# Side-chain changes in a minibinder against a SUKH-3 domain-containing protein

Target, a SUKH-3 domain-containing protein from a Clostridiaceae bacterium (possibly one domain of it): MNQNTINRLLYAGWHHNRKININSIKQKYNQIGLEMPNNVEQFLIEFGMIKIDAPDKKYYDVDFNPFKAIGDYFDSDYFRECLIEYGVNDMVYPIGEARQSNLIVLMTEQNVFYCFTDGCLVKVGDCIEDMLDCLVGECRKEEIILN

Starting binder, 63 residues: MIRTFEIPDDLAKTVMGVLFDTPEFVSVRLRGLKKEGGRAYIDVDESDAPAMEEIIRRAEAQQ

A model of the two together, with the target as the first chain:
Amino acid sequence: MNQNTINRLLYAGWHHNRKININSIKQKYNQIGLEMPNNVEQFLIEFGMIKIDAPDKKYYDVDFNPFKAIGDYFDSDYFRECLIEYGVNDMVYPIGEARQSNLIVLMTEQNVFYCFTDGCLVKVGDCIEDMLDCLVGECRKEEIILN
Amino acid sequence: MIRTFEIPDDLAKTVMGVLFDTPEFVSVRLRGLKKEGGRAYIDVDESDAPAMEEIIRRAEAQQ
Repeated sequence: MNQNTINRLLYAGWHHNRKININSIKQKYNQIGLEMPNNVEQFLIEFGMIKIDAPDKKYYDVDFNPFKAIGDYFDSDYFRECLIEYGVNDMVYPIGEARQSNLIVLMTEQNVFYCFTDGCLVKVGDCIEDMLDCLVGECRKEEIILN
Repeated sequence: MIRTFEIPDDLAKTVMGVLFDTPEFVSVRLRGLKKEGGRAYIDVDESDAPAMEEIIRRAEAQQ
């Protein structure tokens, strides 16, 4: 990870070996028909409920809050059907929001990370570190995927 | 009210890249994007139209 990525994570409350209780997040997943995969669980234990603010608009904000990403209703079948049109056939899991809640942040069981909004899929990493450098450090290039 | 911008299909990725990469535009909400007949159609709220105009201009400059 880039040092700026690390500094922003530390300022937001992340630290090496951070672990939180995610039972309520797992319960929320189950309520919407999702079974949390092990890699999503491990991600949320370390990074869950971290909000990276961007008060001076020099950087974008990221909020790893799955409750916000799910909202009142997250339709996993809808997202799966949408993402197939973009060439993504993997199941996706809501882990947060980005860019003032304009984008939902999604994770696959293969550690591929996406952001999504109406008509635009953005690949932001093939591993946790690359995703954090893209979304938090803003030093790794995203891939824009249009249908 | 929704404002629709019609742009060349091959500009659409660059437009979205500018939107995604530029914190100045963090408040701009994409309401839709579809590609049809070699064109791309981008919907935003009318209040975001001036910002989308600037995004498109920057995308053209990057081509």

The site on the target combines strand residues, including Asn102, Leu103, Thr117, Cys120 and Val122, with loop residues such as Tyr60, Arg99, Gln100 and those from Lys141 to Leu146. The binder faces it with helix 1, the following loop and strand 2. All structures and binding effects here come from computational prediction, not from experiment.

Each candidate carries one or more changes to the binder and is compared with the template, the best design up to that point.

## Helix 1 and the adjoining loop

The first candidate, p.Val26Leu in the loop, is predicted to weaken binding greatly. In the template, Val26 rests against target Tyr60, Arg99 and Gln100, and its backbone hydrogen-bonds to target Asn102. The leucine candidate has no reliable placement on the target. A longer side chain may crowd this spot, although no new contacts are available to confirm that.

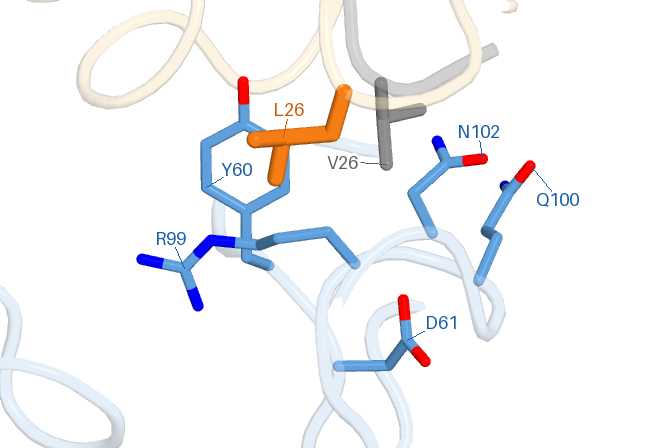
The p.Val26Leu change, overlaid on the template's pose near target Tyr60, Arg99, Gln100 and Asn102, with the old side chain gray, the new one orange and target residues blue. Throughout, dashed lines are the polar contacts of just the one model drawn; the discussion ignores those that don't recur across predictions.

Combining p.Lys13Glu in helix 1 with p.Val26Ala gives a candidate that underperforms in silico. Lys13 lies against target Leu146 in the template, probably through the hydrocarbon part of its side chain. Glutamate shortens that chain and reverses the charge, while alanine offers less surface at position 26. The resulting arrangement is uncertain, and the loss cannot be assigned to either change.

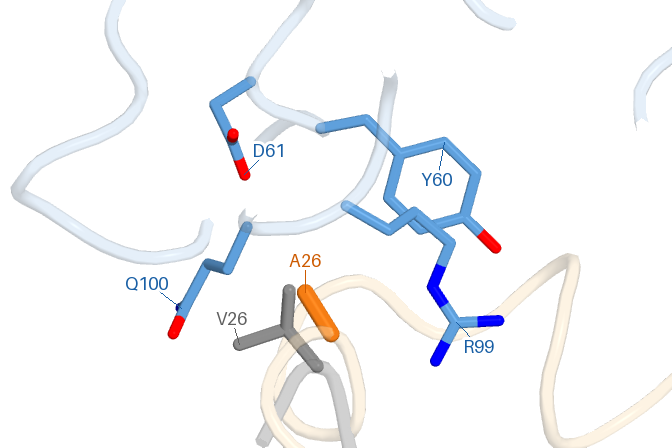
The p.Val26Ala change beside target Tyr60, Asp61, Arg99 and Gln100.

With p.Phe25Arg, also in the loop, the design is expected to be a much weaker binder. Phe25 has no consistent contact with the target, and the arginine candidate cannot be positioned with confidence, so contacts do not explain the result. The ring may support the shape of the binder's own loop in a way that a flexible, charged side chain cannot.

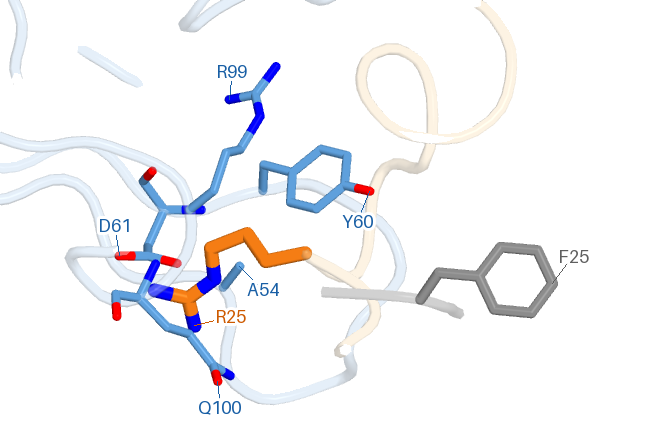
The p.Phe25Arg change, superimposed on the template's pose near target Tyr60, Asp61, Arg99 and Gln100.

The helix 1 change p.Phe20Ala is predicted to weaken binding. Phe20 nestles among target Arg99, Leu103, Val122 and Glu142, where nonpolar side chains and the hydrocarbon stems of charged ones can accommodate a ring. Alanine yields no dependable model of the complex, plausibly because a methyl group leaves most of that space empty.

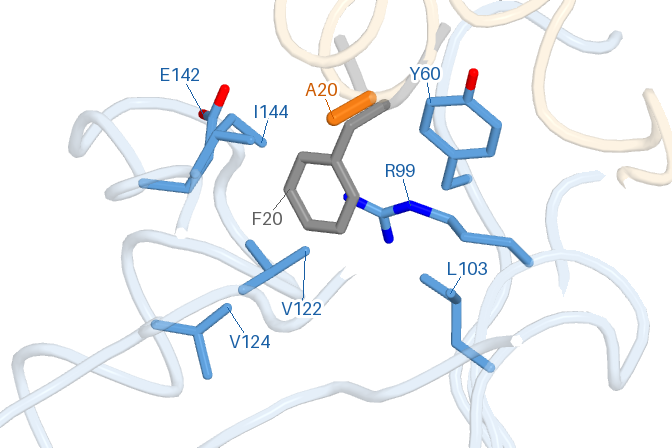
The p.Phe20Ala change, set on the template's pose among target Arg99, Leu103, Val122 and Glu142.

One helical turn earlier, p.Gly17Val underperforms by a wide margin in silico. Gly17 only grazes target Glu142 and Ile144, and with valine the binder's position becomes uncertain. The lack of a side chain may let the helix approach closely here. Valine adds bulk right beside the backbone and could obstruct that approach.

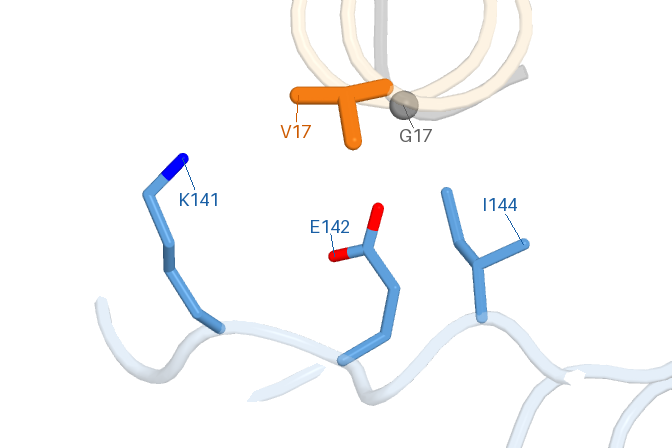
The p.Gly17Val change next to target Lys141, Glu142 and Ile144.

The loop change p.Pro23Val is predicted to strengthen binding and enters the template. Pro23 lies against target Lys58, Tyr59 and Tyr60, whereas Val23 only brushes Lys58 and Tyr59. Direct contact therefore does not account for the gain. Removing the proline ring frees the backbone, which might let the rest of the loop settle more favorably.

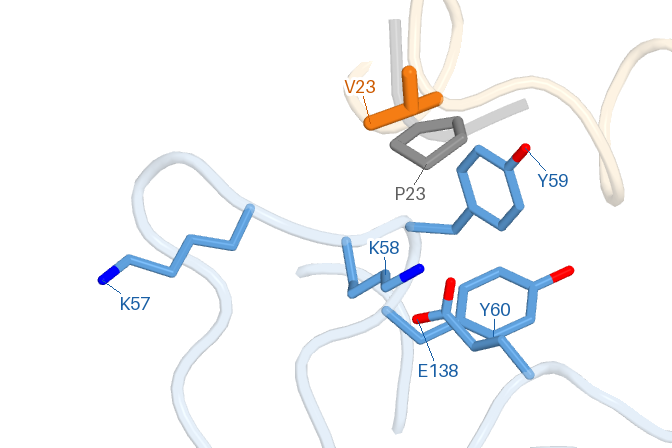
The p.Pro23Val change alongside target Lys57, Lys58, Tyr59 and Tyr60.

The candidate carrying p.Leu19Phe in helix 1 and p.Val26Ala outperforms the template in silico, and both changes are carried forward. In the Val23 template, Leu19 contributes a backbone hydrogen bond to target Arg99, and Val26 skims target Tyr59, Arg99, Gln100 and Asn102. The new Phe19 instead packs against target Thr117 and Cys120, while Ala26 sits on Gln100 and hydrogen-bonds to Asn102 through its backbone.

Elsewhere, binder Phe20 reaches target Cys115, and the backbone of binder Val28 regains a bond to Asn102. A larger ring on the helix and a smaller side chain on the loop appear to seat the binder more closely, but this candidate does not separate their contributions.

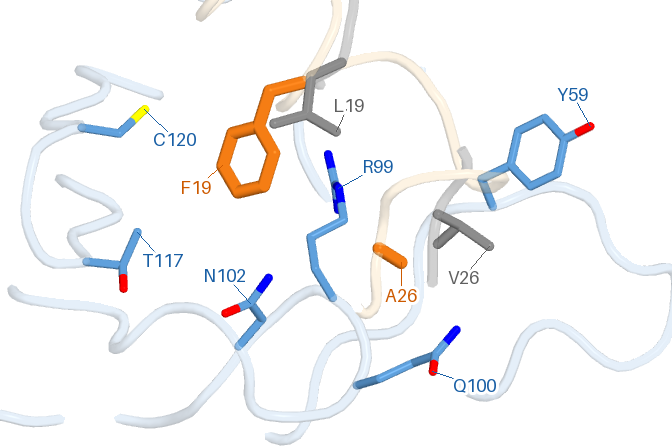
The p.Leu19Phe and p.Val26Ala changes, with target Arg99, Gln100, Asn102, Thr117 and Cys120.

## The loop and strand 2

Together, p.Ser27Ile in the loop and p.Lys35Val in strand 2 are expected to make a weaker binder. Ile27, like serine, has only glancing contact with target Gln100 and Asn102, and Val35 loses the lysine's light touch on target Leu146 and Asn147. The backbones of binder Phe19, Thr22 and Phe25 gain hydrogen bonds to target Arg99, while binder Arg29 loses its bond to the Gln100 backbone. Neither new nonpolar side chain finds a surface to cover, and their separate effects are unknown.

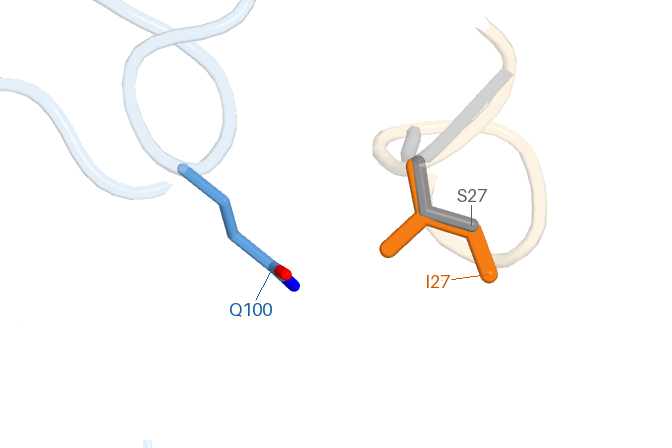
The p.Ser27Ile change near target Gln100.

Adding a hydroxyl through p.Ala26Ser is predicted to weaken binding sharply. Serine keeps the backbone bond to target Asn102, replaces packing on Gln100 with a hydrogen bond, and meets target Tyr60. However, binder Met16, Phe19 and Phe20 lose their packing on target Ile144, Cys120 and Cys115, respectively. The new polar interaction seems to come at the cost of helix 1's fit.

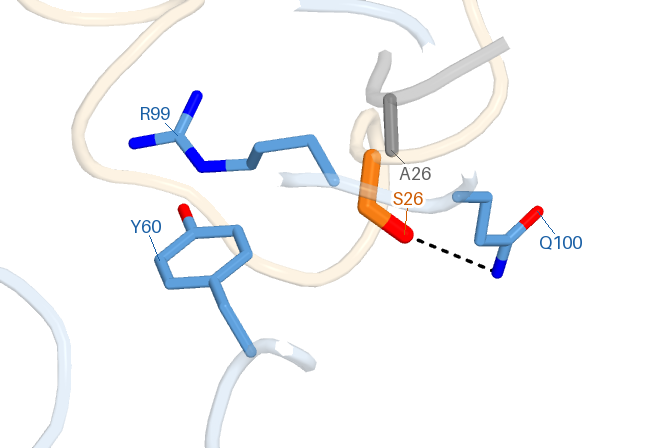
The p.Ala26Ser change beside target Tyr60, Arg99 and Gln100.

The loop change p.Val28Ile strongly underperforms in silico. Both valine and isoleucine engage target Asn102 through the backbone, so the extra carbon adds no contact. Meanwhile, binder Phe19 leaves target Cys120, and binder Arg29 loses its bond to the Gln100 backbone. The effect is probably indirect, with the larger side chain altering how the loop sits against the rest of the binder.

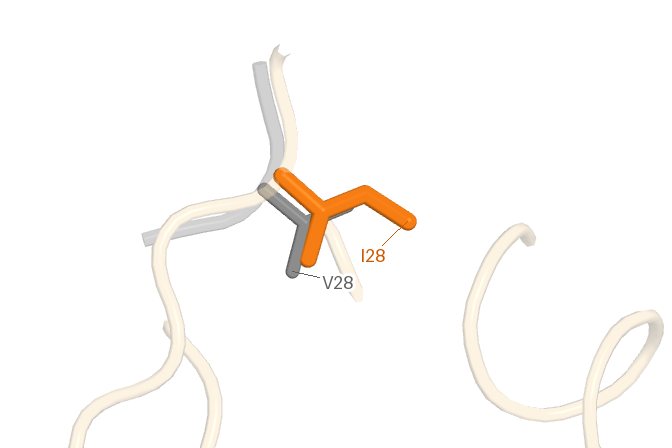
The p.Val28Ile change, with no target residue near enough to be drawn.

In strand 2, p.Arg31Lys is predicted to leave binding essentially unchanged, and the template retains arginine. Either side chain makes only marginal contact with target Asp118. Both are long and positively charged, and this peripheral position apparently does not distinguish them.

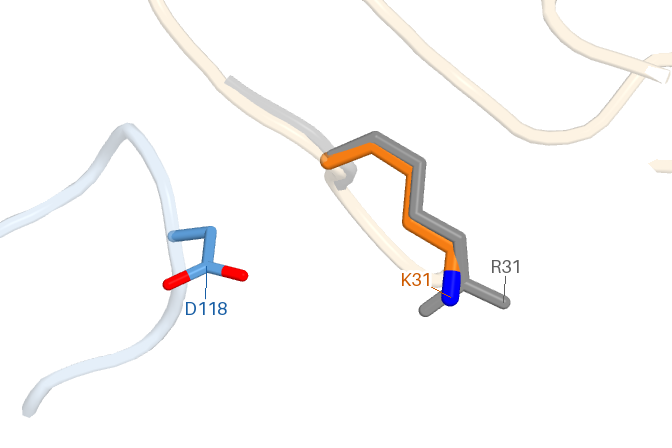
The p.Arg31Lys change near target Asp118.

The p.Arg29Gln candidate is expected to be a far weaker binder. From the loop, Arg29 lies against target Asn102 and hydrogen-bonds to both that residue and the Gln100 backbone. The shorter, neutral glutamine keeps only the bond to Asn102. Binder Val23 gains packing on target Lys58, but Met16, Phe19 and Phe20 lose contact with target Ile144, Cys120 and Cys115. Arginine's reach may help hold the loop, and with it the helix, in position.

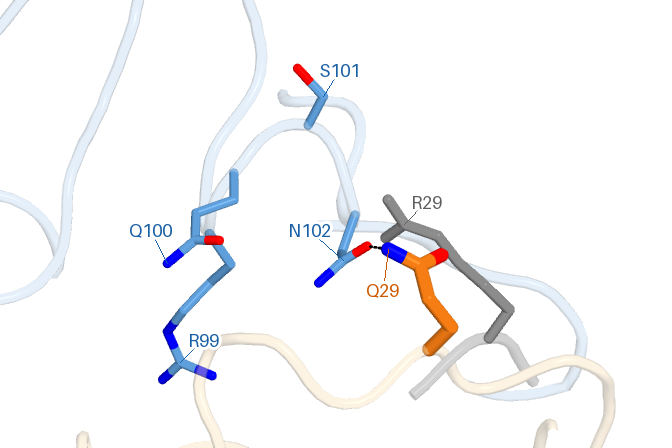
The p.Arg29Gln change beside target Arg99, Gln100, Ser101 and Asn102.

The paired loop changes p.Val23Ser and p.Ala26Glu are predicted to weaken binding substantially. In the current template, Val23 rests on target Tyr59 and Ala26 on Gln100, but the candidate has no trustworthy binding mode. Both changes put polar groups at packed positions, and glutamate also adds bulk and charge. Either or both could be responsible.

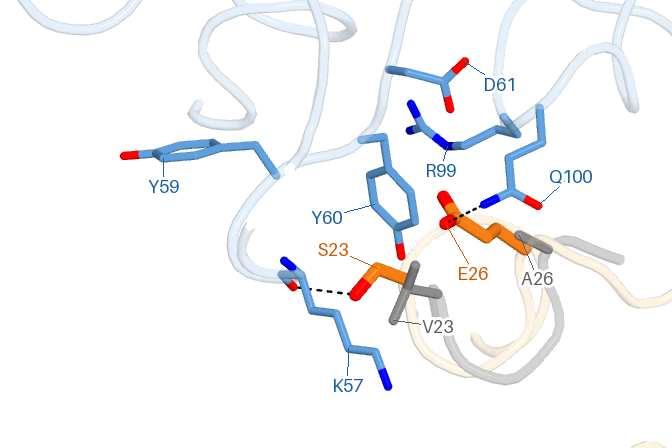
The p.Val23Ser and p.Ala26Glu changes, with target Tyr59, Tyr60, Arg99 and Gln100.

A nonpolar replacement, p.Arg29Leu, underperforms markedly in silico. Leucine cannot make the arginine's side-chain hydrogen bonds and scarcely reaches target Asn102. Binder Phe19 again loses target Cys120. Taken with the glutamine result, this suggests that position 29 needs length together with hydrogen-bond donors, and perhaps positive charge.

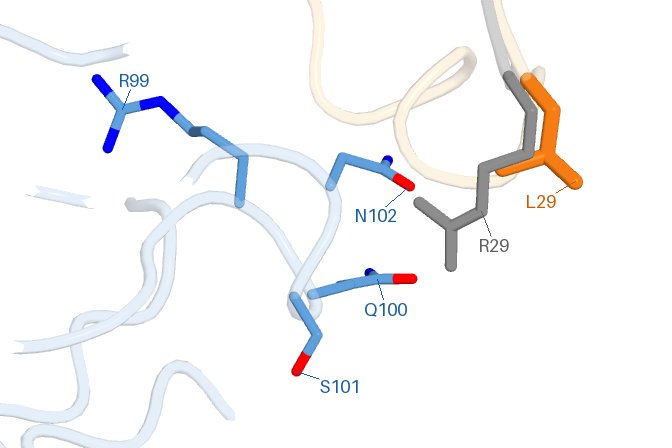
The p.Arg29Leu change next to target Arg99, Gln100, Ser101 and Asn102.

## The surface around target Cys120

The helix 1 change p.Met16Leu is expected to give a stronger binder and joins the template. Methionine and leucine both pack against target Cys120 and Ile144, so the contacts alone do not explain the improvement. Leucine is less flexible and well suited to helices, and it may cover the same nonpolar patch with less loss of freedom.

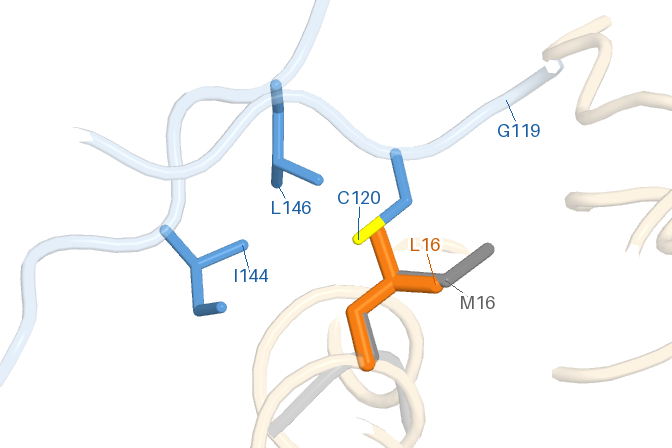
The p.Met16Leu change among target Gly119, Cys120, Ile144 and Leu146.

Making p.Leu16Ile and p.Phe20Leu together in helix 1 is predicted to weaken binding. Ile16 keeps target Ile144 but loses Cys120. Phe20 packs against target Arg99, Leu103, Cys115, Val122, Val124 and Glu142 in this template, whereas Leu20 keeps only Glu142 of these and turns to Cys120 and Ile144.

Backbone hydrogen bonds also rearrange. Binder Leu20 retains one to target Arg99 and adds one to Tyr60, and Phe19 gains one to Arg99 while leaving Cys120. Binder Asp21 and Thr22 lose theirs to Tyr60. An underfilled pocket would agree with the p.Phe20Ala result, but isoleucine's different branching may also contribute.

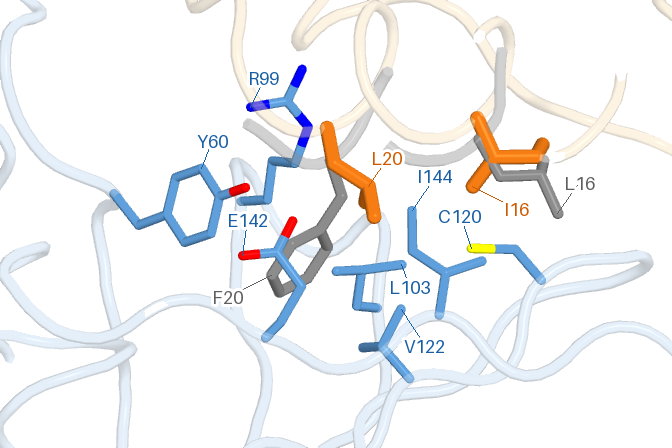
The p.Leu16Ile and p.Phe20Leu changes, with target Arg99, Leu103, Cys120, Val122, Glu142 and Ile144.

The loop change p.Leu30Lys is expected to produce a much weaker binder. Leu30 rests against target Thr117, and the lysine candidate has no well-defined position on the target. Although target Asp118 is nearby, the site probably suits a nonpolar side chain better than a charged one that needs to stay hydrated.

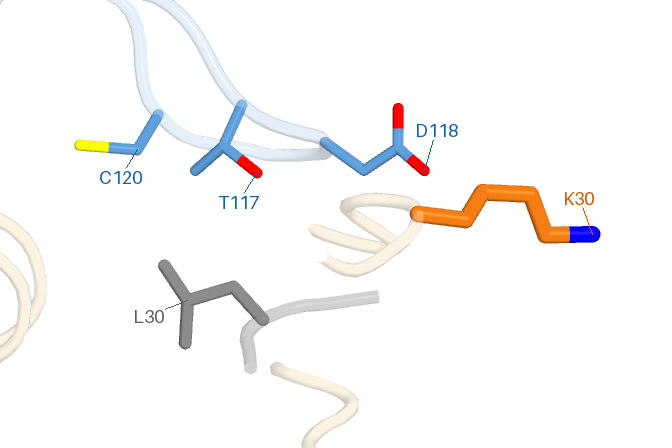
The p.Leu30Lys change, overlaid on the template's pose near target Thr117, Asp118 and Cys120.

Restoring the starting helix 1 residue with p.Phe19Leu underperforms heavily in silico. Phe19 covers target Cys120, whereas leucine makes only faint contact with target Tyr60. Binder Phe20 shifts onto Cys120 and loses its packing on target Arg99, Cys115 and Val124. This single reversal shows that the template's modelled binding depends on Phe19, apparently in part because it keeps the neighboring ring in its pocket.

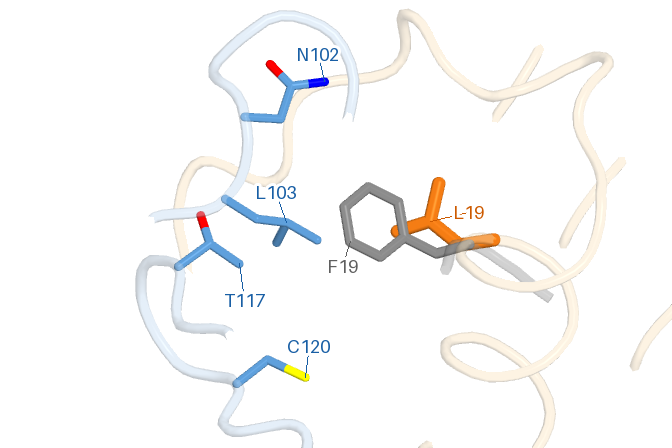
The p.Phe19Leu change beside target Asn102, Leu103, Thr117 and Cys120.

## The whole interface

The best design carries p.Met16Leu, p.Leu19Phe, p.Pro23Val and p.Val26Ala. It is predicted to bind far more strongly than the starting design, and its interface is modelled with confidence.

Final binder: MIRTFEIPDDLAKTVLGVFFDTVEFASVRLRGLKKEGGRAYIDVDESDAPAMEEIIRRAEAQQ

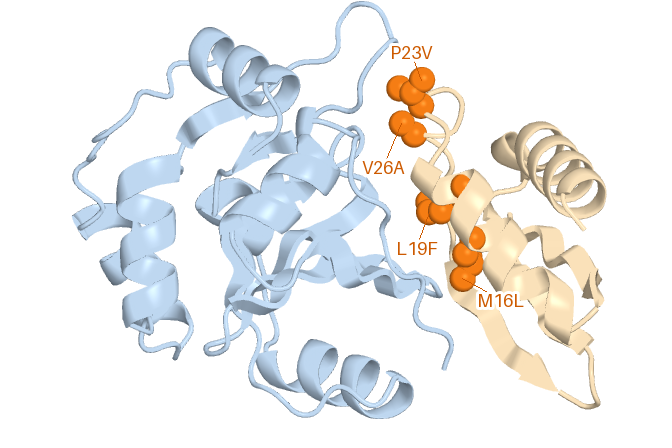
The complete final complex, with the target pale blue, the binder pale orange and the side chains that differ from the start as orange spheres.

The predictions favor a nonpolar face on helix 1. Binder Phe20 fills the pocket formed by target Arg99, Leu103, Cys115, Val122, Val124 and Glu142, with Phe19 on Cys120 and Leu16 on Cys120 and Ile144. They disfavor shrinking either ring or placing valine at Gly17. At the margins, binder Lys13 lies on target Ile144 and Leu146, and Asp21 forms a salt bridge with target Lys141 despite the nearby like charge of Glu142. Neither is tested alone.

In the loop, the predictions favor valine over proline at position 23, against target Lys57 and Tyr60, and a small nonpolar residue at position 26, against Arg99 and Gln100. They favor leucine at position 30, on target Thr117, and arginine at position 29, although the final model shows only its packing on Asn102. Backbone hydrogen bonds complete the interface, linking binder Phe20 to target Arg99, Asp21 and Thr22 to Tyr60, Ala26 and Val28 to Asn102, and Gly32 to Asp118.

Position 31 accepts either arginine or lysine. The predictions argue against bulk or polarity at position 26, a shorter neutral side chain at 29 and lysine at 30. They also favor keeping Phe25 and Val28, whose side chains seem to matter without packing on the target.